Nanobody variants against a nitrogenase-associated protein

A loop cysteine, with lysine and arginine side chains nearby, marked the modelled nanobody site on the target, a nitrogenase-associated protein from Pseudomonadota. All structures and outcomes described here were predicted by computation, and none was measured experimentally.

Target sequence: MSSVIFYEKPGCTGNARQKALLREAGHEVEARNLLVHPWTAGALRSFFGGRPVAEWFNTSAPRIKSGEVSPQTLDEAAALALMLAEPLLIRRPLIECDGRRECGFDAAIERWLAVAQPAGDREGCPRNGAHAAHEPHACPSPASPAAGAA

Starting nanobody, numbered sequentially rather than by an antibody scheme: EVQLVESGGGLVQPGGSLRLSCAASGFTSYIIVMGWFRQAPGQEREFVALIIRSDGYTDYSDSARGRFTISRDNAKNTVYLQMNSLKPEDTGVYFCAADDGEADTSSVFYLYWGQGTQVTVSS

Round 1 changed binder phenylalanine 109 to tyrosine in CDR3, where the ring had rested against target Lys9, Pro62 and Leu88. Predicted binding trailed that of the starting design by a wide margin. The variant could not be placed with confidence, possibly because the added hydroxyl suited this largely nonpolar patch poorly.

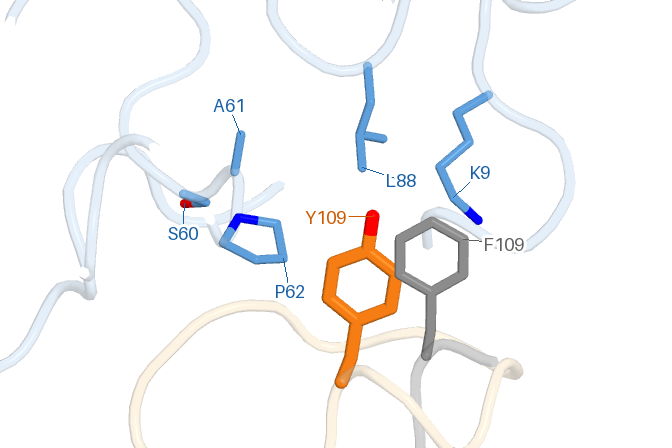
Phenylalanine 109 (old side chain, gray) to tyrosine (new, orange), with target residues including Lys9, Pro62 and Leu88 in blue. In every panel, a dashed line is a polar contact in that particular model; the text goes by what most predictions agree on, which may be fewer bonds.

Round 2 changed aspartate 55 to glycine in CDR2, where the acid had formed a salt bridge with target Arg17. Computed binding worsened sharply. No reliable complex emerged, and the likely cost was the missing charge pair, perhaps compounded by a more flexible loop.

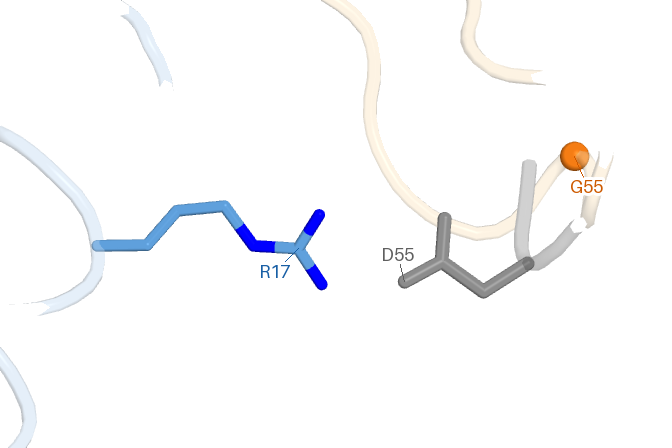
Aspartate 55 to glycine, overlaid on the earlier pose beside target Arg17.

Round 3 changed serine 106 to aspartate, at a CDR3 position that had only grazed target Lys9. The swap greatly improved predicted binding, and this variant became the current lead. The binder shifted, and its Asp106 settled against Lys9. A negative charge near the positively charged lysine was a plausible source of the gain.

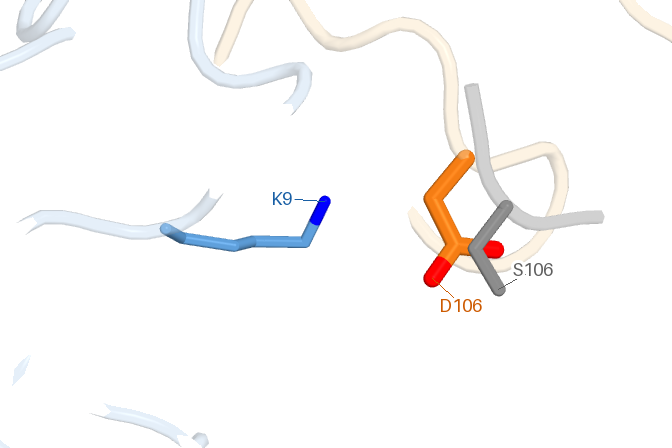
Serine 106 to aspartate, with target Lys9.

Round 4 changed aspartate 106 to isoleucine, replacing the side chain that lay against target Lys9. The variant was expected to bind far less tightly than the current lead, so Asp106 stayed. Its placement was uncertain, but a branched hydrocarbon presumably offered nothing to replace the attraction to the lysine's charge.

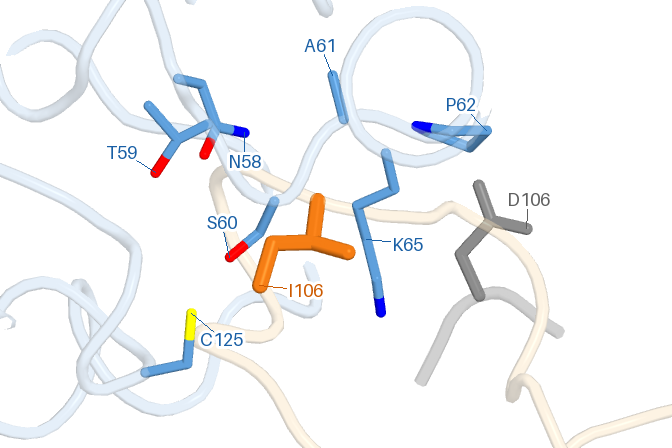
Aspartate 106 to isoleucine, overlaid on the earlier pose with target residues including Asn58, Ser60, Pro62 and Lys65.

Round 5 changed glycine 101 to alanine, where CDR3 had brushed target Ser60 and Lys65. Modelled binding went down steeply. The binder adopted a different pose, in which Ala101 made no lasting contact with the target. The loop may have needed glycine's small size or backbone freedom to position the acidic residues on either side.

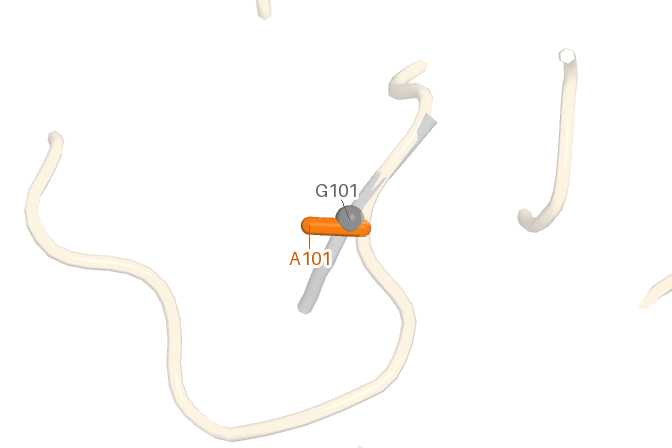
Glycine 101 to alanine, with the earlier binder overlaid on the new pose and no target residue near enough to draw.

Round 6 combined tyrosine 57 to isoleucine in CDR2 with valine 108 to serine in CDR3. The tyrosine had leaned on target Thr13 and Arg17, and the valine on target Pro62. The outcome was a large predicted loss of binding. No dependable pose was obtained. Both swaps reduced the surface available for packing, and this round could not separate their effects.

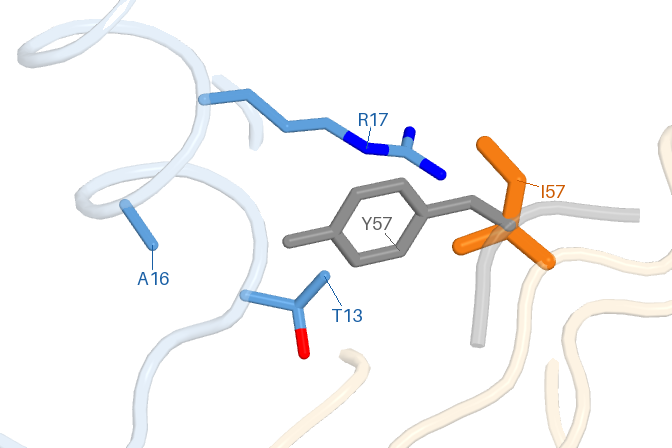
Tyrosine 57 to isoleucine, with target Thr13, Ala16 and Arg17.

Round 7 changed isoleucine 32 to arginine in CDR1, where the isoleucine had contacted target Pro126. Predicted binding surpassed that of the current lead, and Arg32 was carried forward with Asp106. The arginine found no steady partner on the target, although binder Glu102 gained a backbone hydrogen bond to target Ser60. The benefit may have been indirect, since contacts at position 32 did not explain it.

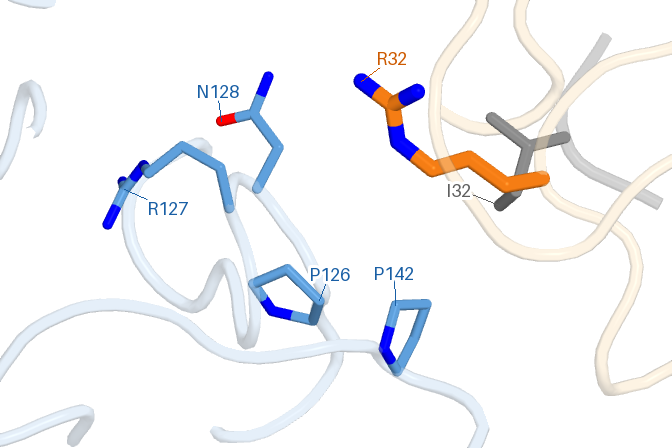
Isoleucine 32 to arginine, with target Pro126, Arg127, Asn128 and Pro142.

Round 8 paired tyrosine 57 to methionine with aspartate 104 to leucine. Binder Tyr57 had lain against target Thr13 and Arg17, while Asp104, in CDR3, had touched target Lys9 and Cys12 and formed a salt bridge with the lysine. Computed binding worsened greatly, and the variant had no well-defined position on the target. Loss of the aromatic ring, the charge pair or both could have been responsible.

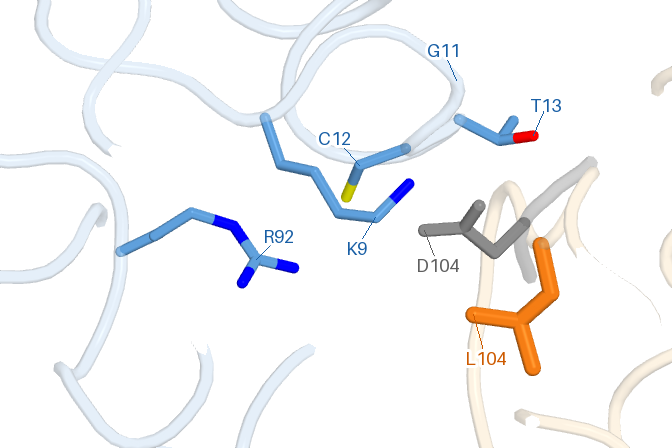
Aspartate 104 to leucine, overlaid on the earlier pose with target residues including Lys9, Cys12 and Arg92.

Round 9 applied phenylalanine 109 to tyrosine to the current lead, in which the ring met target Lys9, Ser60, Pro62 and Leu88. The swap reduced predicted binding severely. Tyr109 kept all these contacts except Ser60, while binder Glu102 lost its packing against target Cys12 and its hydrogen bond to target Asn58. Together with round 1, this suggested that the hydroxyl was hard to accommodate without disturbing the surrounding interface.

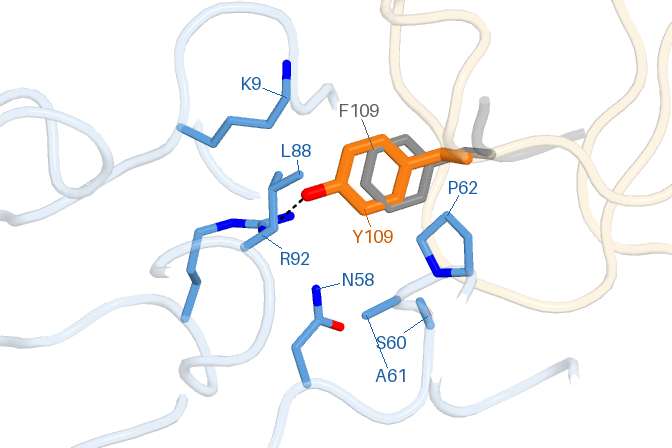
Phenylalanine 109 to tyrosine, with target residues including Lys9, Asn58, Pro62 and Leu88.

Round 10 changed tyrosine 57 to isoleucine alone, removing the ring that had rested on target Thr13 and Arg17. This variant was expected to bind less tightly than the current lead. Ile57 reached only Arg17, binder Asp55 lost its salt bridge to that arginine, and binder Ala103 no longer lay against Thr13. The broad ring therefore appeared to support its neighbours' contacts. The loss was smaller than in round 6, hinting that the valine swap had also cost something, although the lead had changed in between.

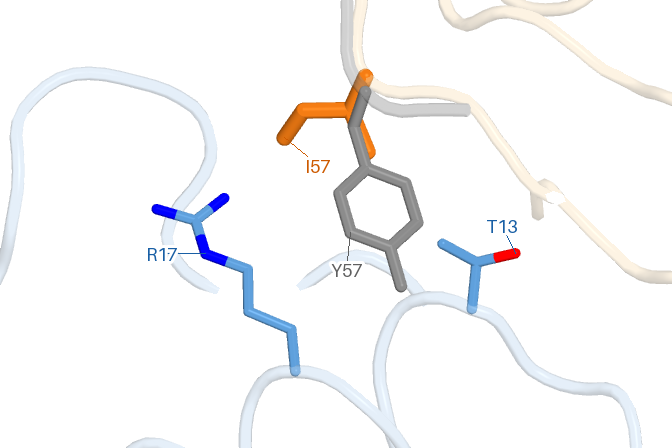
Tyrosine 57 to isoleucine, with target Thr13 and Arg17.

Round 11 changed aspartate 106 to glutamine. In the current lead, the aspartate made only light contact with target Lys9. Modelled binding fell sharply. Gln106 formed a hydrogen bond to Lys9, but the binder shifted. Its Glu102 came against target Ser60 and lost the hydrogen bond to Asn58, while its Asp104 and Val108 lost their packing against target Lys9 and Pro62, respectively. Aspartate had now outperformed serine, isoleucine and glutamine in the predictions, which pointed to negative charge as the useful property here.

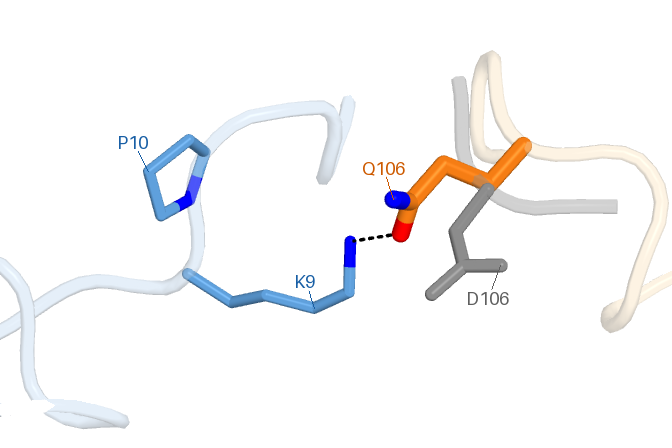
Aspartate 106 to glutamine, with target Lys9 and Pro10.

Round 12 changed aspartate 104 to tyrosine, replacing the acid that paired with target Lys9 and touched Cys12. The result was a large loss of predicted binding. No trustworthy pose was found. The swap removed a charge, and the bulky ring may also have crowded the target loop.

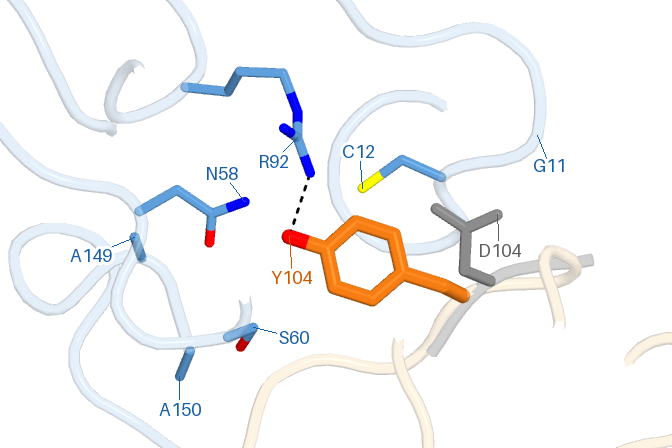
Aspartate 104 to tyrosine, with target residues including Gly11, Cys12, Asn58 and Arg92.

Round 13 changed aspartate 59 to arginine, at a CDR2 position that had just reached target Thr13. Predicted binding resembled that of the current lead, and the swap was not kept. Arg59 formed hydrogen bonds to Thr13 and to the backbone of target Gly11 and Cys12, and it lay against Gly11 and Thr13. Binder Ala103, however, lost its packing with Thr13. That loss, or the cost of immobilising a long side chain, may have offset the new bonds.

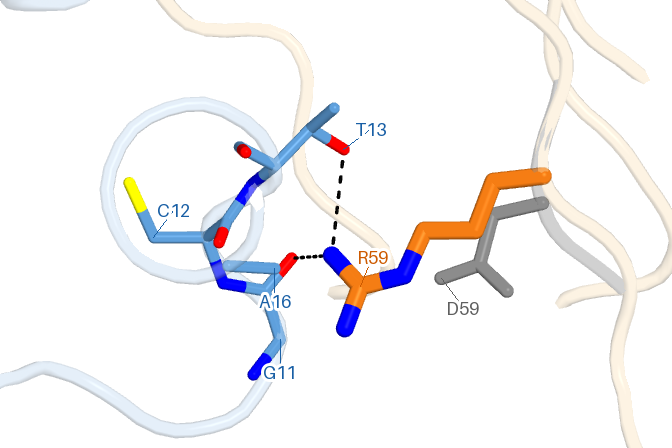
Aspartate 59 to arginine, with target Gly11, Cys12, Thr13 and Ala16.

Round 14 combined serine 107 to glutamate with leucine 111 to threonine, at CDR3 positions that had made no consistent contact with the target. Computed binding improved, and both swaps entered the current lead. Glu107 still had no steady partner, and Thr111 only skimmed target Lys65, so the contacts explained little. Extra negative charge near a basic site or a more polar loop surface might have helped, but neither swap could be credited alone.

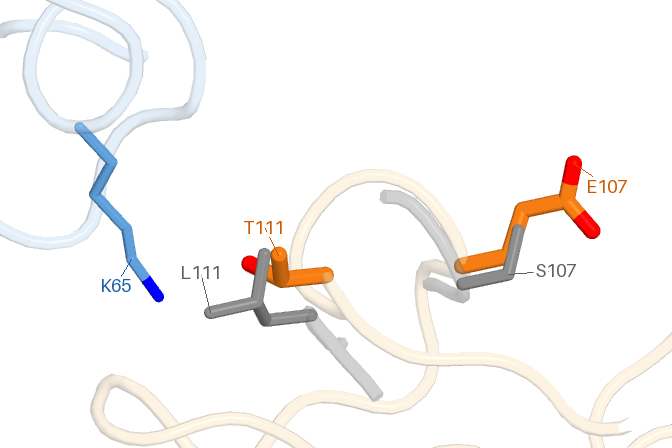
Serine 107 to glutamate and leucine 111 to threonine, with target Lys65.

Round 15 changed aspartate 104 to leucine by itself, at the position that touched target Cys12 and formed a salt bridge with Lys9. The variant was expected to bind far less tightly than the current lead and was set aside. It could not be positioned reliably. Leucine has roughly the shape of aspartate without the charge, so the lost salt bridge was the likely cause, and this swap may have sufficed for the loss in round 8.

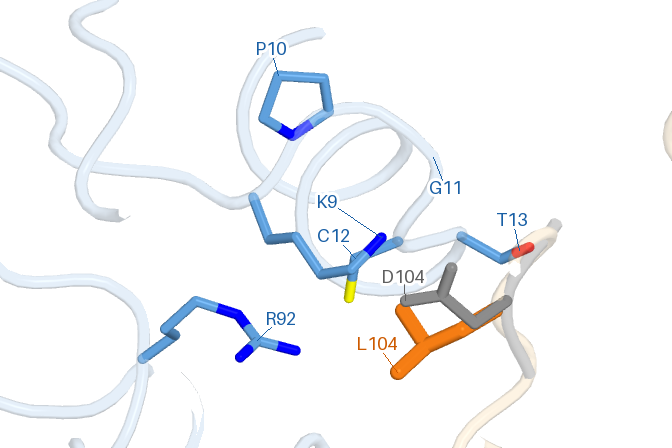
Aspartate 104 to leucine, overlaid on the earlier pose with target residues including Lys9, Gly11 and Cys12.

The best design overall was the round 14 variant, carrying Arg32, Asp106, Glu107 and Thr111. It was predicted to bind far better than the starting design, with a confidently modelled interface in which binder Asp104 and Asp106 both formed salt bridges to target Lys9.

Final nanobody: EVQLVESGGGLVQPGGSLRLSCAASGFTSYIRVMGWFRQAPGQEREFVALIIRSDGYTDYSDSARGRFTISRDNAKNTVYLQMNSLKPEDTGVYFCAADDGEADTDEVFYTYWGQGTQVTVSS

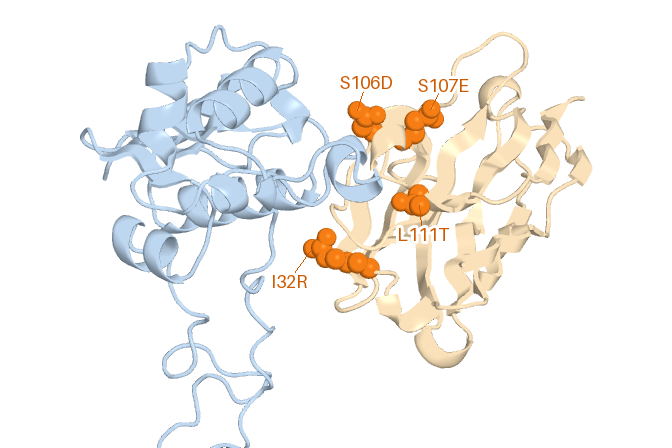
The final complex, with the target in pale blue, the binder in pale orange and the side chains that differ from the start as orange spheres.

Taken together, the predictions favored a binder that met this basic site with acidic side chains: aspartates at 104 and 106 for target Lys9, and at 55 for target Arg17. Binder Asp99 and Asp100 paired with target Lys65, and binder Glu102 with target Arg92, while binder Ala103 and Thr105 made backbone hydrogen bonds to target Thr13 and Gly11, although none of these positions was varied. Around the charges, the predictions favored Phe109 against target Pro62 and Leu88, Tyr57 across target Thr13 and Arg17, glycine at 101 and, less certainly, valine at 108. Binder Arg32 and the pairing of Glu107 with Thr111 helped despite little direct contact. The changes to avoid, on this computed evidence, were neutral residues at 55, 104 or 106, a hydroxyl on the ring at 109, isoleucine in place of the ring at 57, and even a methyl group at 101.